The target is a carrier domain-containing protein from Leptospira.

Target sequence: MNETSLMDLRQEIGELVSRVIREGNGREVLVPQDVRLVQQGYLDSISFVNLILIIQEKYNISIDISDLQEDNFGSVSEISNFVLMSKRSQEDPTGKDRFGEN

Starting nanobody, numbered sequentially along the chain: QVQLQESGGGLVQSGGSLRLSCAASRNIRILSSVGWYRQAPGNQRELVASITSGGSTNYVDSVKGRFTISRDIAENTVYLQMNSLNPEDTAVYYCKGEIDISFIDAAYWGKGTQVTVSS

Predicted starting complex, target first:
Amino acid sequence: MNETSLMDLRQEIGELVSRVIREGNGREVLVPQDVRLVQQGYLDSISFVNLILIIQEKYNISIDISDLQEDNFGSVSEISNFVLMSKRSQEDPTGKDRFGEN
Amino acid sequence: QVQLQESGGGLVQSGGSLRLSCAASRNIRILSSVGWYRQAPGNQRELVASITSGGSTNYVDSVKGRFTISRDIAENTVYLQMNSLNPEDTAVYYCKGEIDISFIDAAYWGKGTQVTVSS
Repeated sequence: MNETSLMDLRQEIGELVSRVIREGNGREVLVPQDVRLVQQGYLDSISFVNLILIIQEKYNISIDISDLQEDNFGSVSEISNFVLMSKRSQEDPTGKDRFGEN
Repeated sequence: QVQLQESGGGLVQSGGSLRLSCAASRNIRILSSVGWYRQAPGNQRELVASITSGGSTNYVDSVKGRFTISRDIAENTVYLQMNSLNPEDTAVYYCKGEIDISFIDAAYWGKGTQVTVSS
């Protein structure tokens, strides 16, 4: 895993989360990397889904209901890991079982 | 933001058929289920049919054998094929998308499409 790429993703996704919060309630919030975004009240369910859709479009990745696990999407750090792994699967399709591409 | 838009409603004679469409603005694969509901004047909104992300379907007894729910993932659309319509099927039909998982509970409703079955 490229540490520099993951650090860039964490920064970008942290800013996206802050933007979604600001658009929803006008607050400027620094979002710690490991807070539980929904469970600790940073985002409600609708805002969280909106964030997921923005991420899907921004990073050109496909997110299914089965991907929406708390371990993948509970915090900025976990979302960043998911995005990085999703991008790497697209760049190296070997072993990717989503569509069986070779 | 997920948006749902119904179409295909209208006036039809008893015994006729209609196909309702529910077009989603975003990838429907993030929805845990999509359902069709209906509401006649003076009545509560009731479930008609639903389809889960895994493809399992459910129908209320009054429409079994007459209505079929299906989806086209590539088109982000869920359909309700309604055959053998009778006046008791007259209602506004609404599409509902749900995300119901351990840490997320969200629902999205369309604006509805009128179905009128004349005797």

All structures and binding effects described here are computed, and none is measured.

The first step is S32Y+I104T, and the variant is predicted to bind far less tightly than the starting design. In the starting complex, the binder's Ser32 in CDR1 touches the target's Ile65, while Ile104 in CDR3 rests against the target's Val38, Ser45 and Phe48. The variant cannot be placed reliably on the target. Tyrosine may crowd its site, or threonine may be too small and polar for a largely hydrophobic patch. The starting sequence remains the working design.

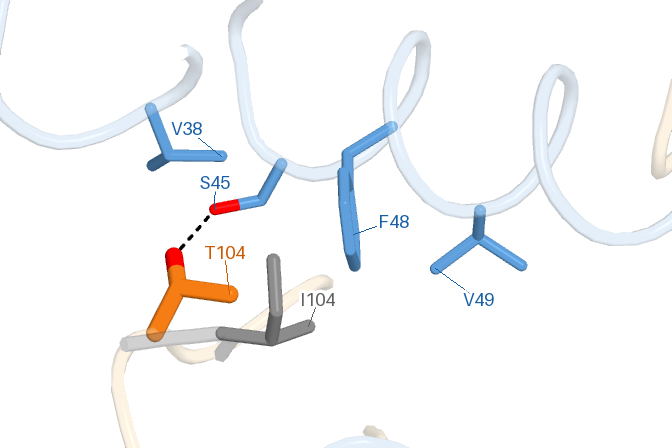
I104T beside Val38, Ser45, Phe48 and Val49, with the old side chain gray, the new one orange and target residues blue. Here and below, any dashes link polar atoms that lie close in one sampled model; the text counts only contacts that most of the models share.

With I30F+D100N, the binder is a stronger predicted hit than the working design. Ile30 in CDR1 touches the target's Leu53 and Asp64, and phenylalanine extends that reach to Val49, Ile52, Ile63, Ile65 and Leu68. Nearby, the binder's Asn27 trades a hydrogen bond to the target's Ile63 for one to Gln56, and Arg29 loses its hydrogen bonds to Ser62 and Ile65. CDR3 position 100 makes no lasting contact either way. The ring's fit among hydrophobic side chains is the likelier cause, though the swaps are not tested separately. Both are carried forward.

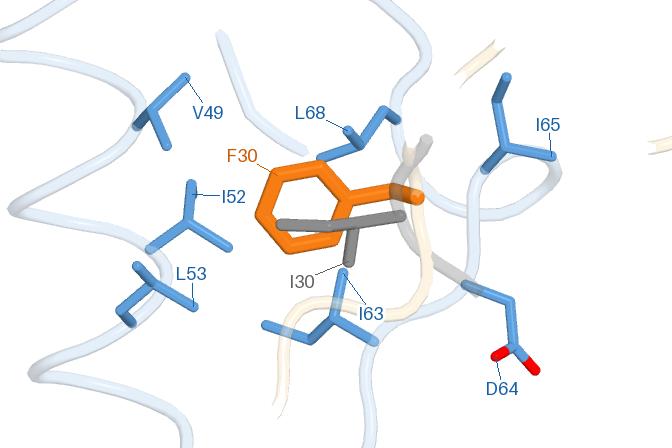
I30F among the target's Val49, Ile52, Leu53, Ile63, Ile65 and Leu68.

Where V34M is made, predicted affinity climbs. Neither valine nor methionine at this CDR1 position holds a contact with the target, so the effect is probably indirect, perhaps through how the loop is supported. The binder's Asn27 and Phe30 now lie against the target's Gln56, and Asn27 hydrogen-bonds to Ser62, while Phe30 leaves Ile65 and Ile99 leaves Val49. Met34 joins the working design.

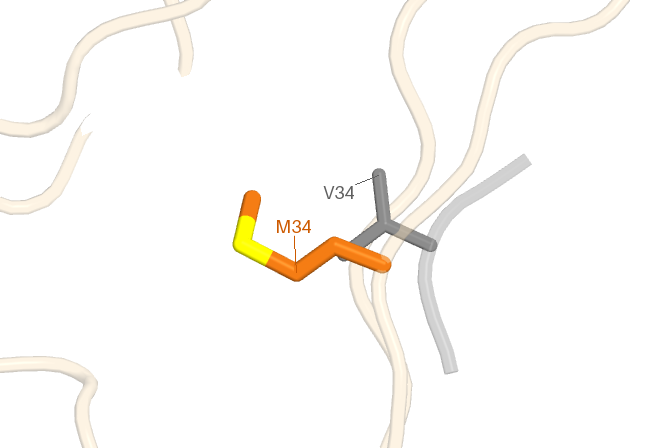
V34M, with no target residue close enough to be drawn.

The computed outcome of S53P+D105N is a large loss of binding. The binder's Ser53 in CDR2 only grazes the target's Ile65, and proline makes no steady contact. In CDR3, Asn105 keeps the backbone hydrogen bond that Asp105 makes to the target's Ser45. The binder's Asn27 loses its bond to Ser62, but such shifts hardly explain so large a drop. Proline's rigidity or the missing negative charge could be responsible.

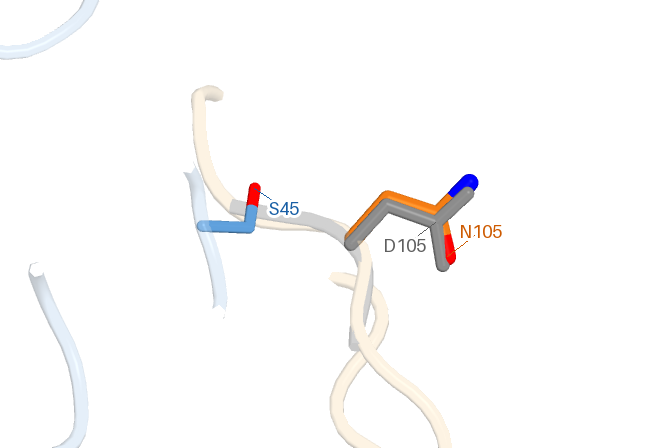
D105N next to the target's Ser45.

Next comes N27Q+S102H, a predicted regression from the working design. The longer Gln27 keeps a backbone hydrogen bond to the target's Gln56 but loses asparagine's packing there and its bond to Ser62. The neighboring Arg26 also lets go of the target's Leu53 and Glu57. In CDR3, where Ser102 merely brushes the target's Glu70, histidine hydrogen-bonds to the Gln69 backbone and touches Asp71. These gains apparently fail to offset the disturbance in CDR1.

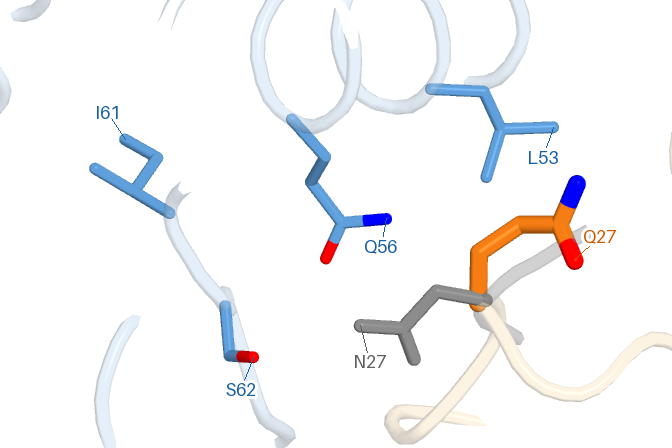
N27Q with the target's Leu53, Gln56, Ile61 and Ser62.

The D105G variant is expected to form a much weaker complex. Glycine preserves the backbone hydrogen bond to the target's Ser45, so that bond alone is not enough. Farther away, the binder's Gln1 loses its hydrogen bond to the target's Asn50, and Asn27 its bond to Ser62. The local contacts do not explain the loss, but aspartate's charge or its influence on loop shape may matter.

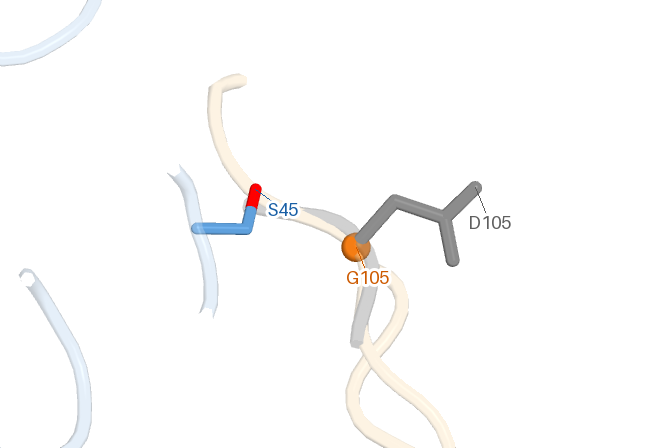
D105G beside the target's Ser45.

F103I+D105G makes a far weaker hit in the prediction. Phe103 in CDR3 spreads across the target's Val38, Phe48, Leu68, Gln69 and Glu70, whereas isoleucine only skims Val38, Gln39, Ser45 and Phe48. Gly105 again keeps its backbone bond. Since D105G is already costly alone, this step says little about isoleucine.

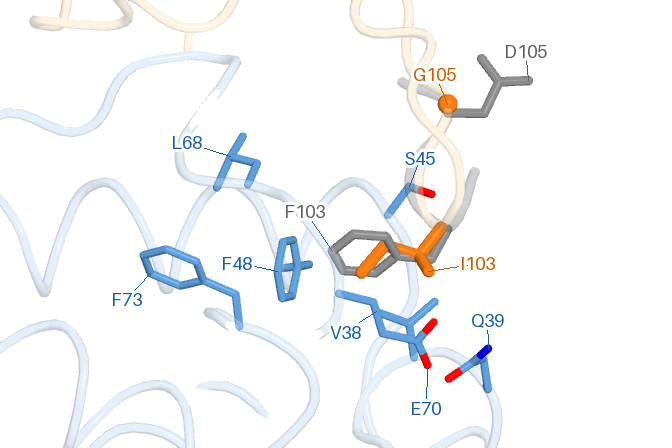
F103I+D105G near the target's Val38, Gln39, Ser45, Phe48, Leu68 and Glu70.

With R26Y+N27S, modelled affinity falls sharply. Tyr26 still leans on the target's Leu53 but, being uncharged, cannot replace arginine's salt bridge to Glu57. The short Ser27 keeps none of asparagine's contacts with the target's Gln56 and Ser62. Together the swaps strip polar anchors from this end of CDR1, which plausibly accounts for the loss.

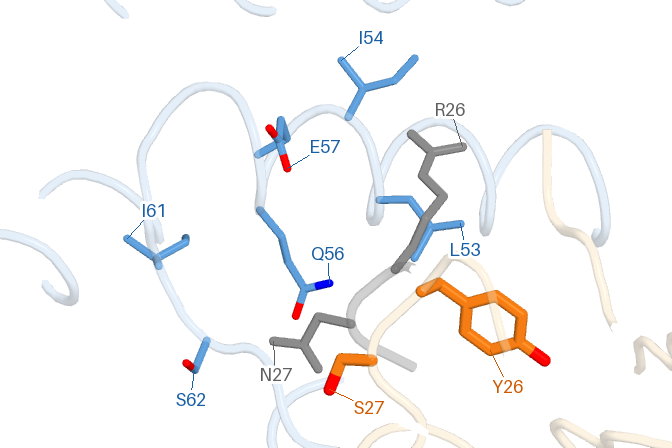
R26Y+N27S facing the target's Leu53, Gln56, Glu57 and Ser62.

R26Y+I104H brings a large predicted loss of binding, and no dependable model of the complex emerges. Tyrosine again removes the charge that pairs with the target's Glu57, while histidine puts a polar ring where Ile104 meets the target's Ser45 and Phe48. Either could be at fault.

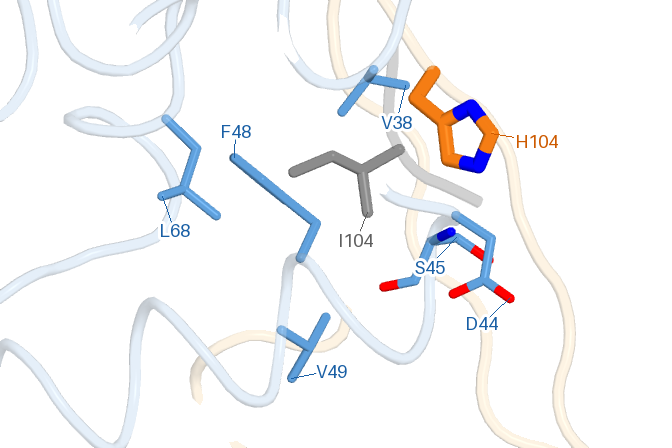
I104H near the target's Val38, Ser45, Phe48 and Val49.

R26K alone is computed to be a setback. Lysine keeps the salt bridge to the target's Glu57 but loses arginine's contact with Leu53, and the binder's Gln1 no longer bonds to Asn50. Positive charge therefore seems to be only part of the job: the longer arginine, with its flat tip, can also cover the neighboring leucine.

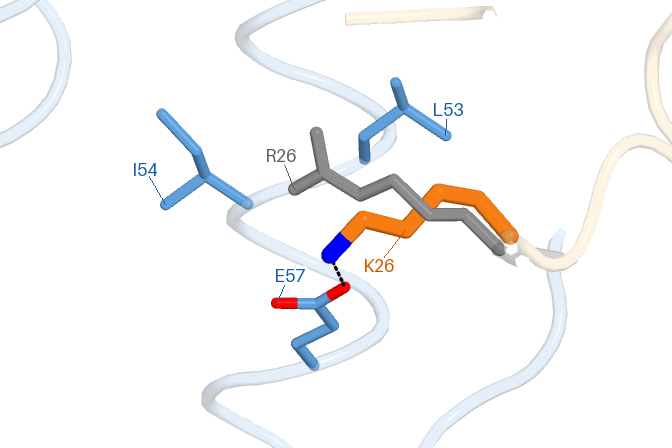
R26K with the target's Leu53, Ile54 and Glu57.

The Y108K variant is predicted to bind far less tightly. Tyr108 in CDR3 lies against the target's Ile46 and Val49, whereas lysine finds no stable partner. The binder's Gln1 and Asn27 also lose their bonds to Asn50 and Ser62, respectively. A flexible, charged side chain is probably a poor substitute for a ring on this nonpolar helix surface.

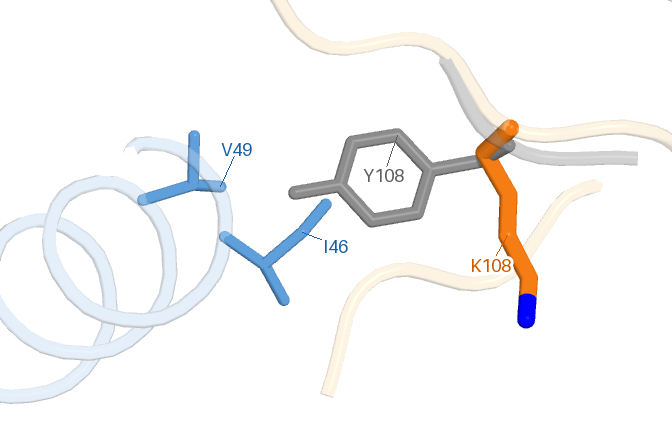
Y108K beside the target's Ile46 and Val49.

Carrying N27L+F103K, the binder is a much weaker predicted hit, and its position on the target becomes uncertain. Leucine lacks the amide with which Asn27 can bond to the target's Ser62, and lysine brings a charge toward the target's Val38, Phe48 and Leu68, which Phe103 had covered. Both are plausible mismatches.

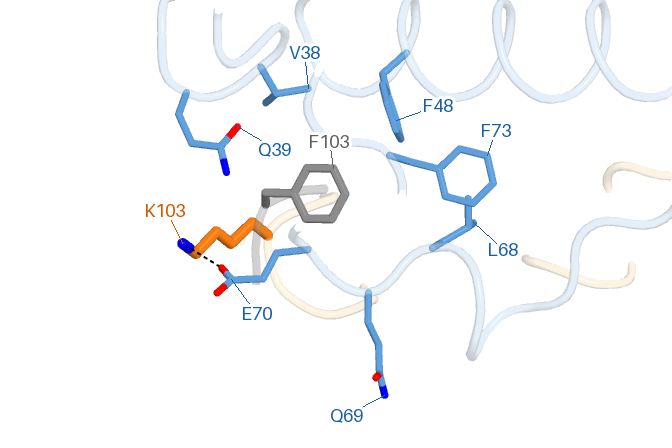
F103K among the target's Val38, Phe48, Leu68, Gln69 and Glu70.

Where R29N+D105P is made, expected affinity drops steeply, and the model settles on no trustworthy arrangement. Asparagine cannot sustain the salt bridge from Arg29 in CDR1 to the target's Asp64. Proline removes the charge of Asp105, constrains the loop and has no backbone NH, which may compromise the bond to the target's Ser45. Their shares of the loss are unknown.

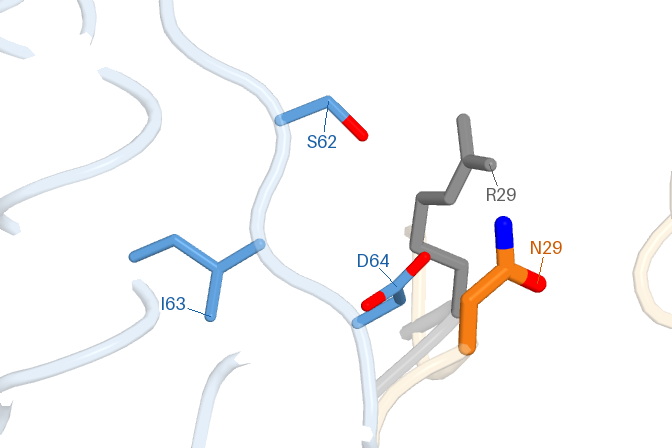
R29N near the target's Ser62, Ile63 and Asp64.

The predicted result of F30V+F103L is a large loss of binding. Val30 touches the target's Asp64 and Leu68 but gives up the ring's contacts with Val49, Ile52, Leu53 and Gln56. Leu103 makes only glancing contact with the target's Val38 and Ser45, in place of phenylalanine's broad coverage. Shrinking both side chains likely leaves too little hydrophobic surface buried.

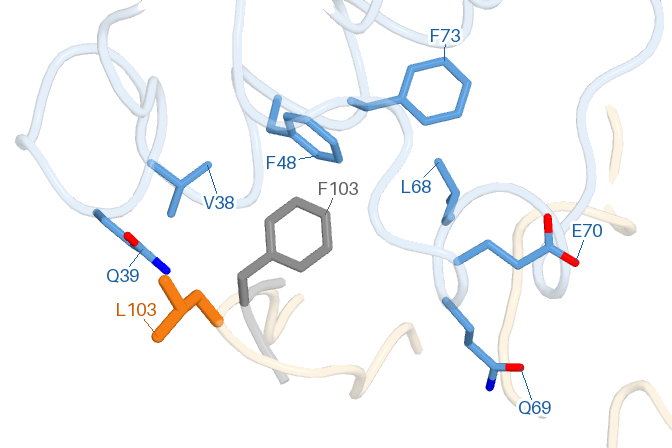
F103L near the target's Val38, Gln39, Phe48 and Leu68.

A106P is a major predicted regression from the working design. Ala106 in CDR3 sits lightly against the target's Ser45, Ile46 and Val49, and the proline variant yields no reliable complex. With so little direct contact to lose, the likely problem is that proline's ring distorts the backbone or crowds the target's helix.

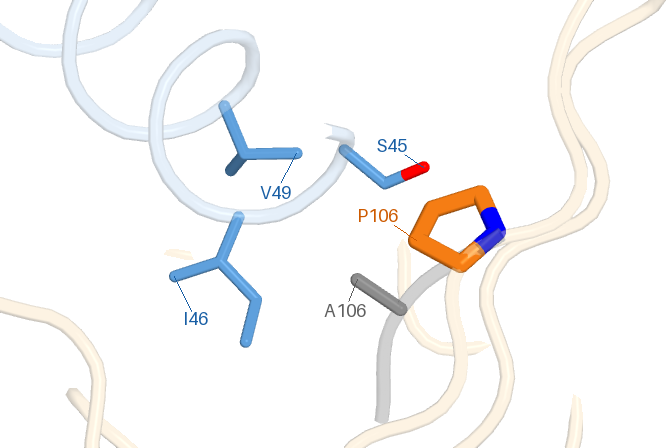
A106P beside the target's Ser45, Ile46 and Val49.

The I99L+F103L variant is predicted to bind more tightly than the working design. Ile99 in CDR3 touches only the target's Ile65, but leucine, branching farther from the backbone, also reaches Phe48, Val49 and Leu68. Leu103 covers less than phenylalanine, settling on the target's Val38 and Gln39, while the binder's Ile104 gains Val38 and Ala106 closes on Ser45. F103L fared badly alongside F30V, so its value may depend on its partners, and neither swap can take sole credit here. Both enter the working design.

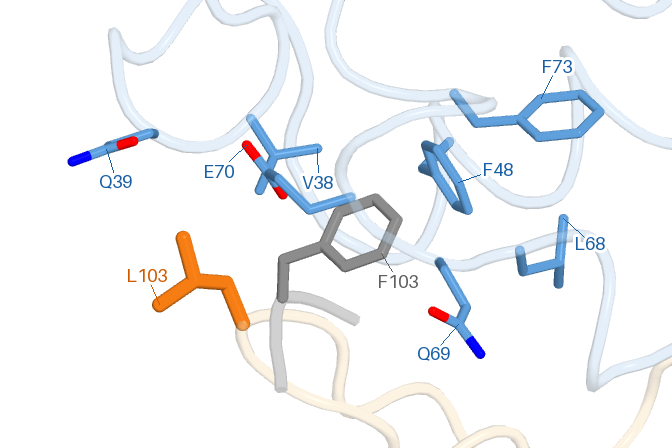
F103L with the target's Val38, Gln39, Phe48, Leu68 and Glu70.

With N27Y+Y108M, the binder is a far weaker computed hit, with no well-defined placement. Tyrosine is probably too bulky to reproduce Asn27's fit against the target's Gln56 and Ser62. Methionine is hydrophobic but lacks the flat face that Tyr108 offers the target's Ile46 and Val49. The pairing leaves the cause open.

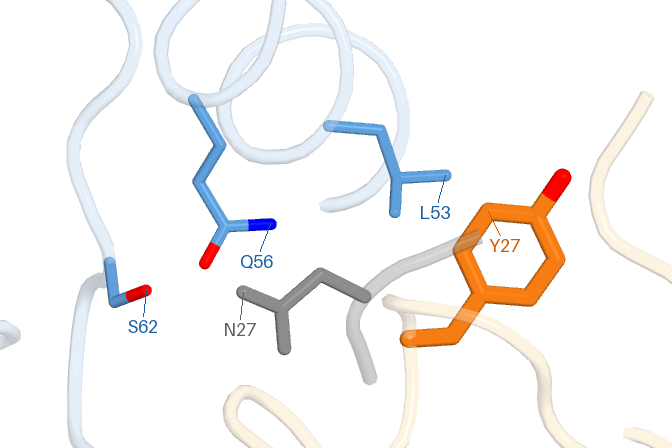
N27Y, laid onto the earlier design's pose, near the target's Leu53, Gln56 and Ser62.

Under R26K+A106D, predicted affinity plunges, and the complex cannot be modelled with confidence. Lysine at position 26 has already cost the contact with the target's Leu53 in an earlier step. Aspartate adds bulk and charge where Ala106 now fits against the target's Ser45, which may explain why this loss is larger.

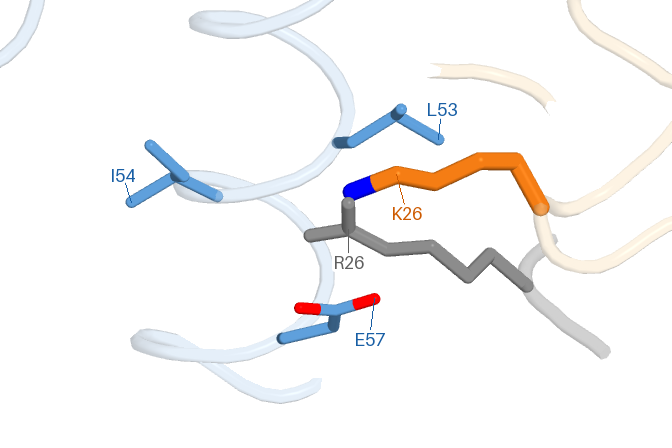
R26K, laid onto the earlier design's pose, near the target's Leu53, Ile54 and Glu57.

The modelled outcome of I101A is a loss of binding. Ile101 in CDR3 rests on the target's Ile65 and Leu68, which alanine scarcely reaches. The binder's Leu99 also slips off Phe48 and Ile65, and Leu103 shifts from Val38 to Phe48. Isoleucine thus appears both to cover hydrophobic surface and to steady its neighbors, and the working design keeps it.

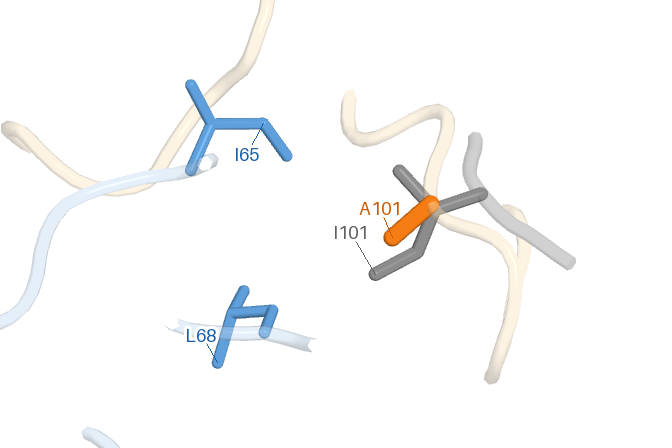
I101A beside the target's Ile65 and Leu68.

The best design carries I30F+V34M+I99L+D100N+F103L. It is predicted to bind far better than the start, with a confidently modelled interface.

Final sequence: QVQLQESGGGLVQSGGSLRLSCAASRNIRFLSSMGWYRQAPGNQRELVASITSGGSTNYVDSVKGRFTISRDIAENTVYLQMNSLNPEDTAVYYCKGELNISLIDAAYWGKGTQVTVSS

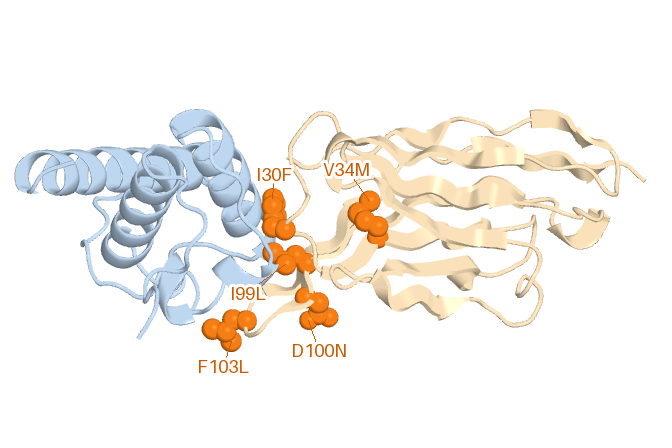
The whole final complex, with the target pale blue, the binder pale orange and side chains that differ from the start as orange spheres.

The predictions favor a binder that fills the hydrophobic surface formed by the target's Phe48, Val49, Ile52, Leu53, Ile65 and Leu68. A large ring at binder position 30 and branched aliphatic side chains at 99 and 101 serve this purpose. Leu103 and Ile104 extend the coverage to the target's Val38, and the ring of Tyr108 covers Ile46 and Val49. Met34 appears to help without touching the target.

Around this core, the models prefer the binder's Arg26 against the target's Glu57 and Leu53, Arg29 against Asp64, and the compact amide of Asn27 by Gln56 and Ser62, although positions 27 and 29 are changed only in pairs. Near the target's Ser45, they favor keeping Asp105 and a small Ala106. They argue against shrinking positions 30 and 101, putting charged or polar groups on the hydrophobic patches, and introducing proline at 105 or 106.